Scientist: A phenylalanine sits on a helix in this site, alongside strands rich in aromatic residues. The target is a PPC domain-containing protein from Halobacteriovorax, and the binder is a nanobody.

The target sequence is: MKYVKEGNLVFVVIDKGEDLFSSLYKVQSELGFLGAQVSGIGALKDIEIGFFHCDEKNYDRTTIESEKELLALNGNFTFNEGKPFYHLHTVLGNEDYTTSGGHLFSATVAVTCEVYLQVHNIRIERKPNTEIGLNLCELC

The starting nanobody is: QLQLVESGGGLVQAGGSMRLSCAASGSISKSYMGWHRQAPGKQRELVAAIYIDYTYYDDSVKGRFTISRDNTKNTVYLQMNSLKVEDTAVYYCARDDPSSLALPYWGQGTQVTVSS

In silico complex, binder last:
Amino acid sequence: MKYVKEGNLVFVVIDKGEDLFSSLYKVQSELGFLGAQVSGIGALKDIEIGFFHCDEKNYDRTTIESEKELLALNGNFTFNEGKPFYHLHTVLGNEDYTTSGGHLFSATVAVTCEVYLQVHNIRIERKPNTEIGLNLCELC
Amino acid sequence: QLQLVESGGGLVQAGGSMRLSCAASGSISKSYMGWHRQAPGKQRELVAAIYIDYTYYDDSVKGRFTISRDNTKNTVYLQMNSLKVEDTAVYYCARDDPSSLALPYWGQGTQVTVSS
């Protein structure tokens, strides 16, 4: 994985076989920013996505082992109860040109992954909301 | 259901060392594992976290504490060196996902007491 930075714009290239999240966490750790907008494209495999069911306060999760086109990677960087945290959603392209997607839990880069980070130094915390069953952003 | 069991806590003199262990009932190889601590009258705070080859440390413990894991034993470790009285707390192991908003699974905690 390599990246370049100009001002508050960071462009990250993640190589085949590397973990998506561990790569992005390393970029944040090295650059020390407190927040970011995330957008990207590429190809992923060994993908875990999910859907949050409000009634059950639980994610349904599924694993996709095969390679998929990463049509959209969207999300942000915040702090989750003090922990560095990427909240990412995805749209995946199938071989038949249908799509799937959801909340992204993990993925391995299948070919390449190209990610823009628009970084800032506003610290945003996520705190437990037991009524909803998720850690939600708390704005000052 | 995933279970987390902390061990290795106890009494240690300031400047001493201690290693905490967190045994999980299932695989942790793709889990975002963390150690948190809660001192008396204080809020629980993140101390260290590990995900694959990524590690995070709170500034108060950088250079003194090391998080590691053994995926074959489903165990996370916290090596604590150069212990200070301020490190006295109940230490909790937590399991999360790198991008999950779900509330984490917690262990029962293990007491660490650092005497002057």
């Amino acid at each position: 994985m390599k990246y370049v930075k100009e001002g508050n714009l960071v462009f990250v290239v993640i190589d085949k076989g590397e973990d998506l999240f561990s790569s992005l966490y390393k970029v944040q750790s090295e650059l020390g920013f407190l927040g970011a907008q995330v957008s990207g494209i590429g190809a992923l495999k060994d993908i875990e996505i999910g859907f949050f069911h409000c009634d059950e306060k639980n994610y349904d999760r599924t694993t996709i082992e095969s390679e998929k086109e990463l049509l959209a990677l969207n999300g942000n960087f915040t702090f989750n109860e003090g922990k560095p945290f990427y909240h990412l959603h995805t749209v995946l392209g199938n071989e038949d040109y249908t799509t799937s997607g959801g909340h992204l839990f993990s993925a391995t880069v299948a070919v390449t992954c190209e990610v823009y980070l628009q970084v800032h130094n506003i610290r945003i915390e996520r705190k437990p909301n037991t009524e909803i069953g998720l850690n939600l952003c708390e704005l000052c | 259901q995933l279970q987390l069991v902390e061990s290795g806590g106890g009494l240690v003199q300031a400047g001493g060392s201690m290693r905490l262990s967190c045994a999980a009932s299932g695989s942790i190889s793709k889990s975002y594992m963390g150690w948190h601590r809660q001192a008396p009258g204080k809020q629980r705070e993140l101390v260290a976290a590990i995900y694959i080859d990524y590690t995070y440390y709170d500034d108060s413990v950088k250079g003194r504490f090391t998080i590691s894991r053994d995926n074959t034993k489903n165990t996370v470790y916290l090596q604590m060196n150069s212990l200070k009285v301020e490190d006295t707390a109940v230490y909790y192991c937590a399991r999360d996902d790198p991008s999950s908003l779900a509330l984490p699974y917690w262990g029962q905690g293990t007491q660490v007491t650092v005497s002057s």

How do they meet?

Colleague: Every structure and binding effect here is computed, not measured. That phenylalanine, target Phe21, touches Tyr51 in the binder's CDR2 loop and Pro98 and Ser99 in CDR3. CDR2 lies along the helix, while CDR3 reaches across the strands.

Scientist: What affinity change is expected from leucine 101 to tryptophan, in CDR3?

Colleague: None to speak of is predicted. Tryptophan keeps leucine's contacts with target Phe85, His87 and Leu134 and its backbone hydrogen bond to Asn135. It loses target Arg126, and binder Ala102 leaves target Tyr59. The extra bulk seems to buy nothing, so the parent sequence, our best so far, stays.

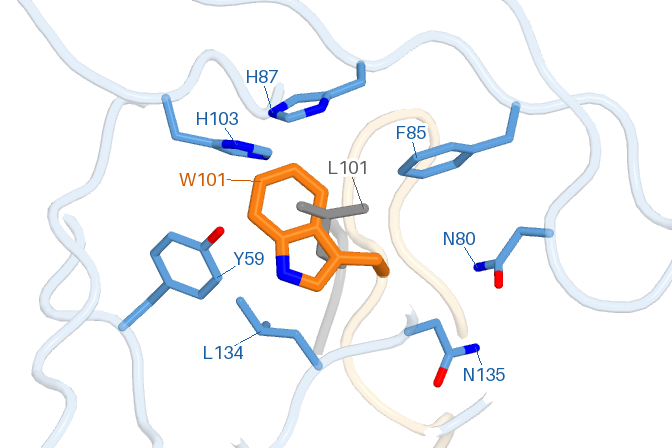
Leucine 101 (gray) to tryptophan (orange), with target residues including Phe85, His87 and Leu134 in blue. In every panel, a dashed line is a polar contact in that particular model; the text goes by what most predictions agree on, which may be fewer bonds.

Scientist: How does serine 99 to threonine compare with the parent sequence?

Colleague: It probably does far worse. Serine lies against target Phe21 and hydrogen-bonds to the backbone of Tyr86 and Leu104. The variant cannot be placed reliably, perhaps because that space is too tight for an added methyl group.

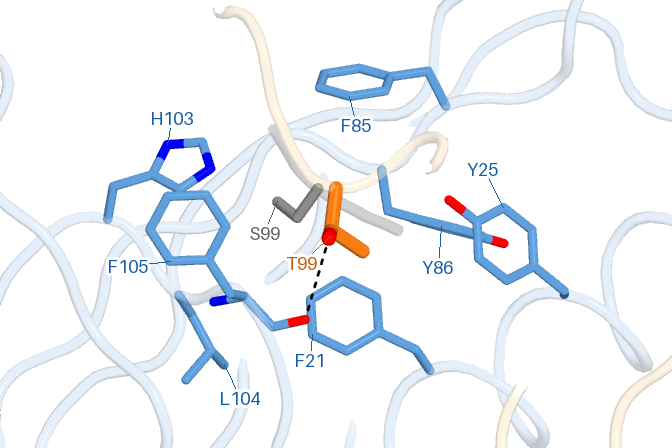
Serine 99 to threonine, near target Phe21, Tyr86 and Leu104.

Scientist: Is aspartate 96 to serine with leucine 101 to aspartate, both in CDR3, harmful or helpful?

Colleague: Helpful, by prediction, and this becomes the parent sequence. Position 96 gives up its salt bridge to target Lys83. Asp101 hydrogen-bonds to target Tyr59 and keeps Phe85 and Leu134, while losing His87, Arg126 and Asn135. The new bond may outweigh the losses, but neither replacement can take the credit alone.

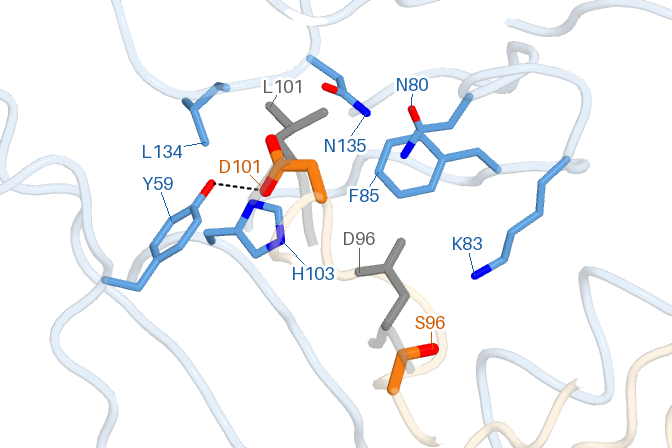
Aspartate 96 to serine and leucine 101 to aspartate, near target Tyr59, Lys83 and Phe85.

Scientist: What should aspartate 101 to lysine do to affinity?

Colleague: A decrease is expected. Lysine regains target His87 and Asn135, but loses the Tyr59 hydrogen bond and brings a positive charge near Arg126. Repulsion plausibly adds to the cost of the missing bond.

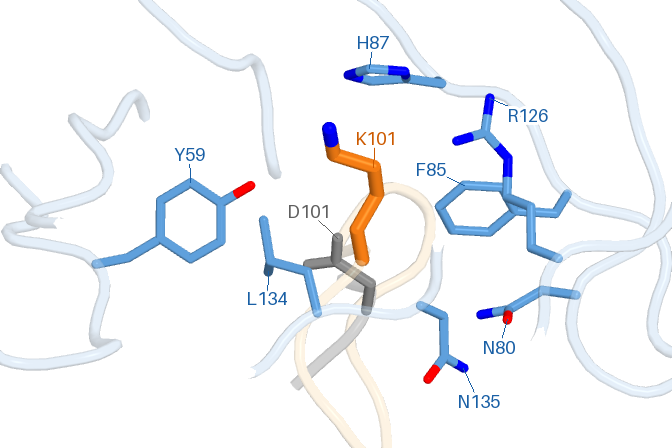
Aspartate 101 to lysine, near target Tyr59 and Arg126.

Scientist: How does tyrosine 51 to phenylalanine measure up?

Colleague: It probably falls far short, with no dependable binding geometry. Tyr51 rests against target Asp19, Phe21 and Ser22 and hydrogen-bonds to Asp19. Only the hydroxyl is removed, which suggests that this bond helps anchor CDR2.

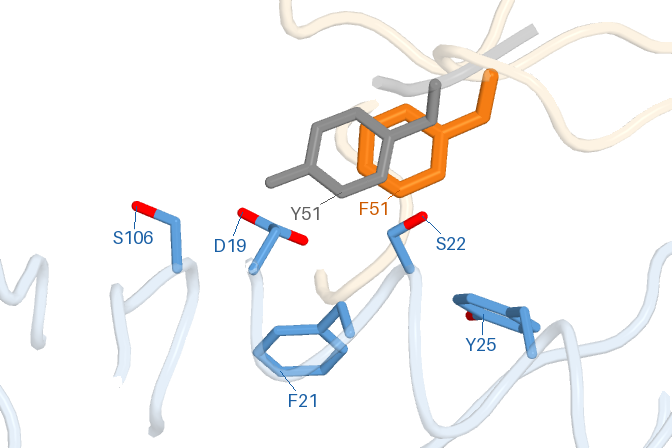
Tyrosine 51 to phenylalanine, near target Asp19, Phe21 and Ser22.

Scientist: Does tyrosine 32 to asparagine, in CDR1, with proline 98 to glutamate help or harm?

Colleague: It is predicted to harm greatly, leaving the complex uncertain. In the parent sequence, Tyr32 leans on target Lys83, while Pro98 meets target Phe21 and bonds through its backbone to Tyr25. Polar replacements may sacrifice both packing and loop stiffness, though their effects cannot be separated.

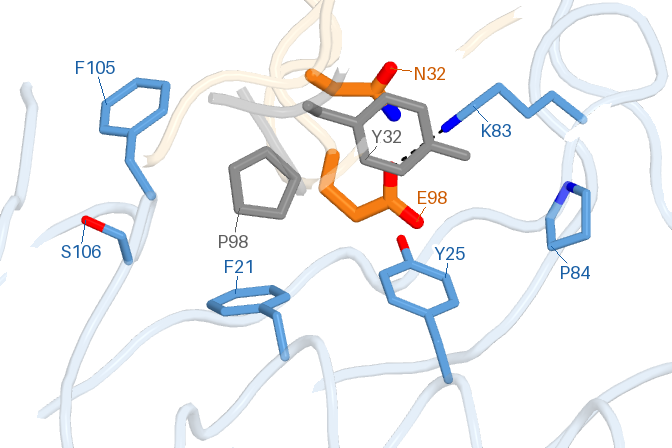
Tyrosine 32 to asparagine and proline 98 to glutamate, near target Phe21, Tyr25 and Lys83.

Scientist: What affinity change comes with proline 98 to asparagine plus serine 99 to aspartate?

Colleague: A predicted decrease. Both residues leave target Phe21 for Phe105, whose backbone hydrogen-bonds with the asparagine. That apparently fails to repay the lost bonds to target Tyr25, Tyr86, His103 and Leu104.

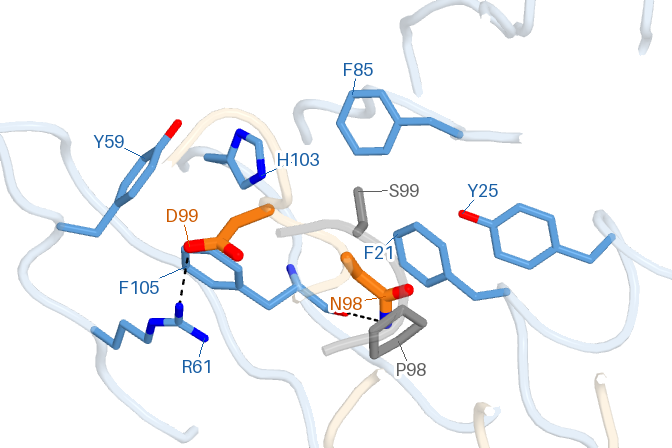
Proline 98 to asparagine and serine 99 to aspartate, near target Phe21 and Phe105.

Scientist: How does serine 99 to glycine fare against the parent sequence?

Colleague: It probably outperforms it, and is carried forward. Serine's bonds to target Tyr86 and Leu104 go, but glycine keeps the backbone bond to His103 and pairs with the backbone of Phe105. Having no side chain may let the loop settle against the strand. Binder Tyr32 and Leu103 also pick up target Tyr25 and Gly133, respectively.

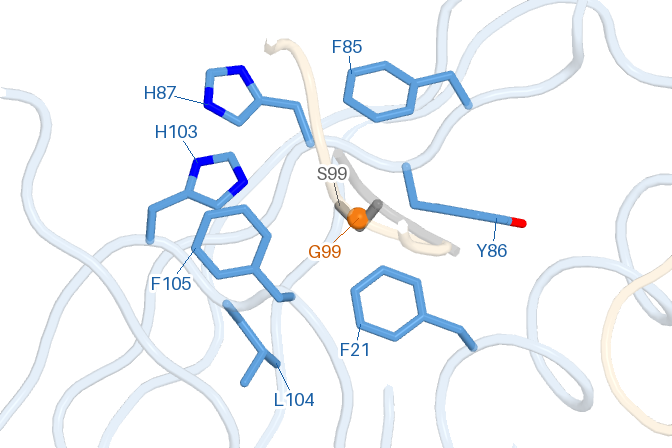
Serine 99 to glycine, near target His103, Leu104 and Phe105.

Scientist: Is aspartate 101 to proline harmful or helpful?

Colleague: Harmful, in the model. Proline touches target Tyr59, Phe85 and His103 and keeps the Asn135 backbone bond, which the parent sequence now has again. But it loses the Tyr59 hydrogen bond, and binder Gly99 loses its bond to target Phe105, possibly because the ring reshapes the loop.

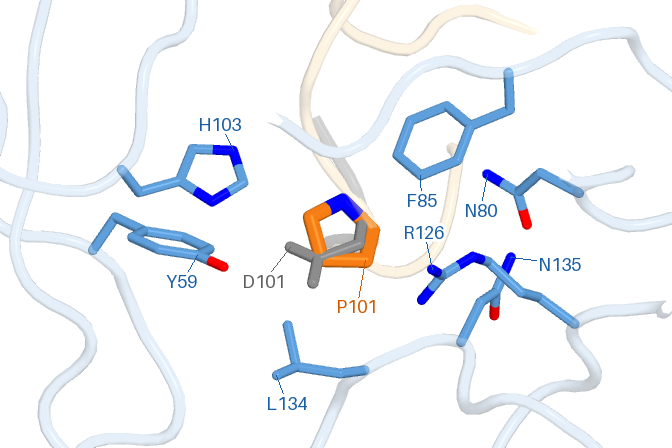
Aspartate 101 to proline, near target Tyr59, Phe85 and His103.

Scientist: Should isoleucine 52 to alanine, in CDR2, change affinity?

Colleague: Hardly any change is expected, so isoleucine stays. Its contact with target Asp19 goes and alanine only grazes Ser22, while binder Ala49 gains contact with target Lys83. The larger side chain seems to contribute little.

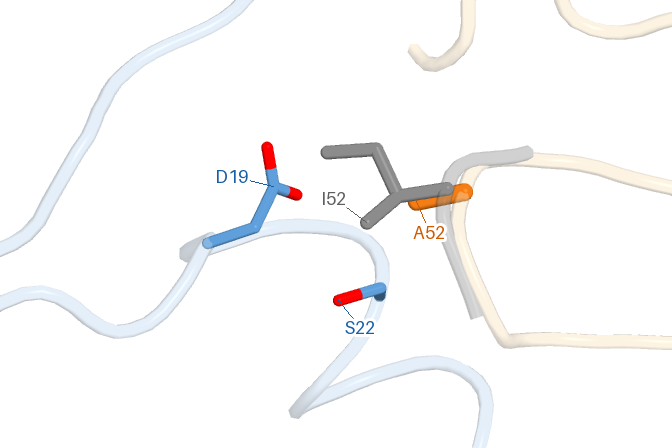
Isoleucine 52 to alanine, near target Asp19 and Ser22.

Scientist: How would you rate tyrosine 51 to arginine with aspartate 101 to asparagine?

Colleague: Probably far below the parent sequence, with no trustworthy placement. Arginine could in principle pair with target Asp19, but lacks the ring that meets Phe21, and asparagine removes the charge beside target Tyr59. Either replacement could contribute.

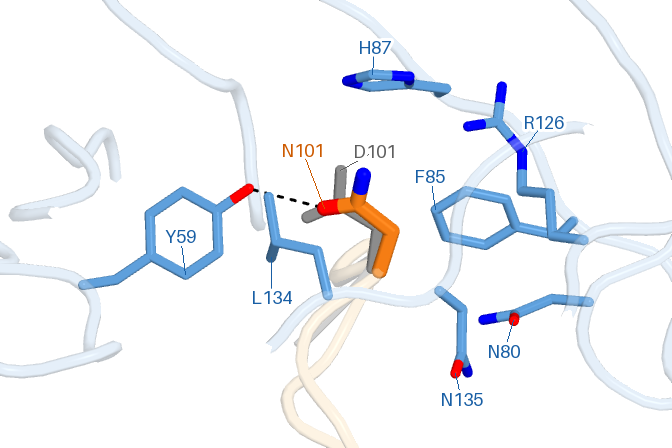
Aspartate 101 to asparagine, near target Tyr59, Phe85 and Arg126.

Scientist: Does tyrosine 32 to tryptophan with glycine 99 to tyrosine help or hurt the complex?

Colleague: It is predicted to hurt badly, and no convincing arrangement emerges. A ring at 99 may crowd the backbone bonds to target His103 and Phe105, consistent with the threonine variant, but tryptophan could also fit poorly against target Lys83.

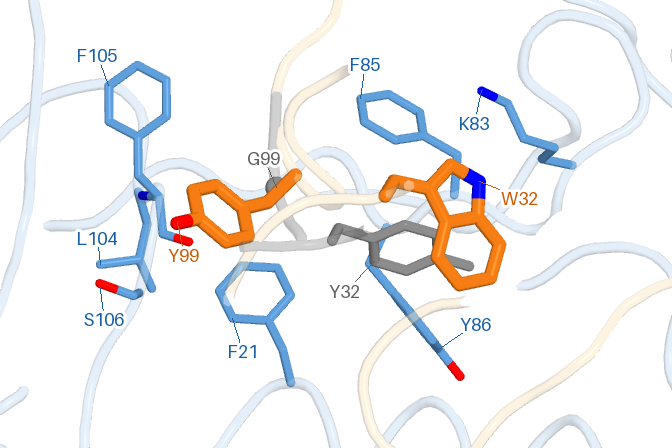
Tyrosine 32 to tryptophan and glycine 99 to tyrosine, near target Phe21, Lys83 and Phe105.

Scientist: What is the expected affinity change for aspartate 97 to threonine, in CDR3?

Colleague: A computed increase, so threonine joins the parent sequence. Aspartate forms a salt bridge with target Arg61 but also sits near the negative Glu48. Neutral threonine hydrogen-bonds to Arg61 instead, so relief from repulsion may outweigh losing the salt bridge and contacts elsewhere, such as binder Tyr32 with target Tyr25.

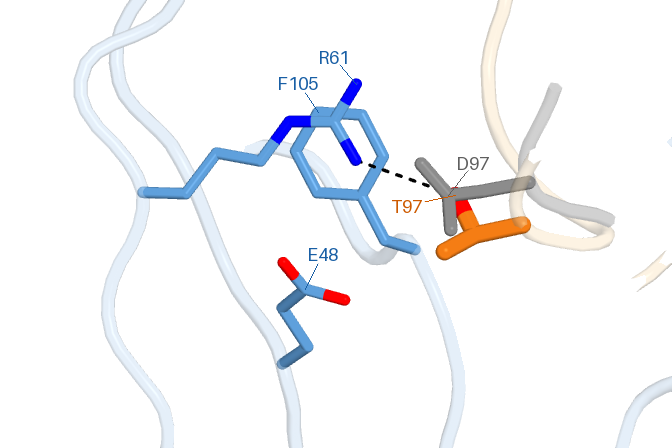
Aspartate 97 to threonine, near target Glu48, Arg61 and Phe105.

Scientist: How does leucine 103 to proline, in the binder's CDR3, compare?

Colleague: It probably outperforms the parent sequence, and is kept. Neither residue holds a consistent contact with the target in this comparison, so contacts do not explain the gain. Proline might steady the loop.

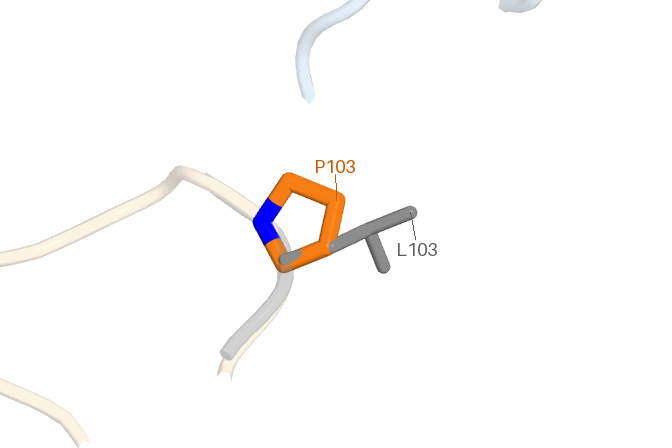
Leucine 103 to proline, with no target residue close enough to draw.

Scientist: Is tyrosine 51 to lysine helpful or harmful?

Colleague: Very harmful, by prediction, and its position on the target is unresolved. A flexible positive side chain seems no substitute for a ring that meets target Phe21 while holding a hydroxyl toward Asp19.

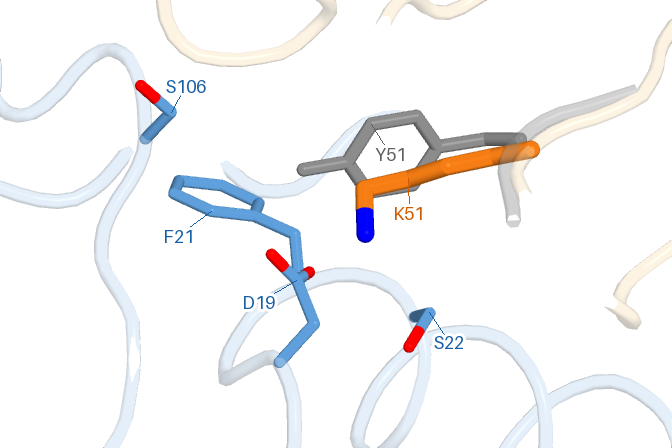
Tyrosine 51 to lysine, laid onto the parent sequence's pose, near target Asp19, Phe21 and Ser22.

Scientist: What happens to affinity with tyrosine 51 to leucine plus tyrosine 54 to histidine, both in CDR2?

Colleague: A large decrease is expected. Leucine lies against target Phe21, Ser22 and Tyr25 and gains a backbone bond to Ser22, but loses Asp19. Histidine keeps target Tyr25 while losing Ser22 and Lys26, and binder Asp53 loses its salt bridge to Lys26. The blame may be shared.

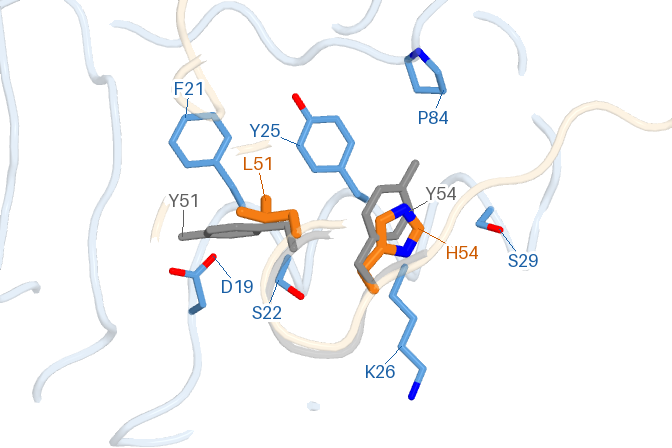
Tyrosine 51 to leucine and tyrosine 54 to histidine, near target Asp19, Phe21, Tyr25 and Lys26.

Scientist: Which variant ranks best overall?

Colleague: The one combining aspartate 96 to serine, aspartate 97 to threonine, serine 99 to glycine, leucine 101 to aspartate and leucine 103 to proline. It is predicted to do far better than the start, with a confidently modelled interface.

Its sequence is: QLQLVESGGGLVQAGGSMRLSCAASGSISKSYMGWHRQAPGKQRELVAAIYIDYTYYDDSVKGRFTISRDNTKNTVYLQMNSLKVEDTAVYYCARSTPGSDAPPYWGQGTQVTVSS

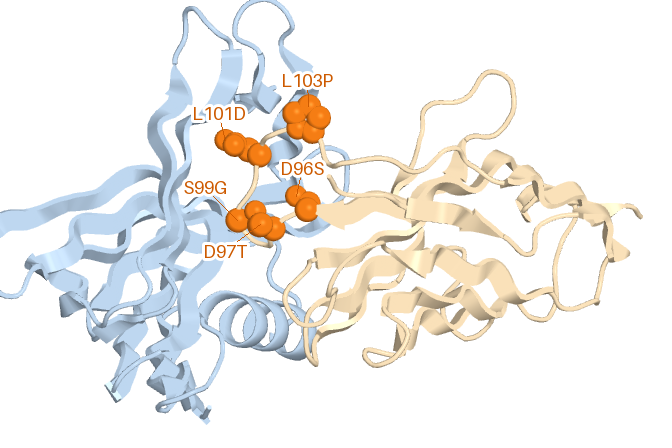
The whole final complex, with the target pale blue, the binder pale orange and side chains that differ from the start as orange spheres.

Scientist: So what does this target want from a binder?

Colleague: At the helix, the predictions favor tyrosine at binder position 51, with its ring against target Phe21 and a hydrogen bond to Asp19. The best variant also retains binder Asp53 and Tyr54 against target Lys26, binder Tyr32 against target Lys83, and binder Pro98 against target Phe21, though no variant isolates their contributions.

Along the strands, they favor glycine at binder position 99 for backbone pairing with target Phe105, neutral threonine at 97 near target Glu48 and Arg61, and proline at 103. In the final complex that threonine rests on Phe105, without the Arg61 bond. Aspartate at 101, bonded to target Tyr59, is favored in the company of serine at 96. The predictions argue against bulk at 99, negative charge at 97, lysine or proline at 101, and giving up the hydroxyl-bearing ring at 51.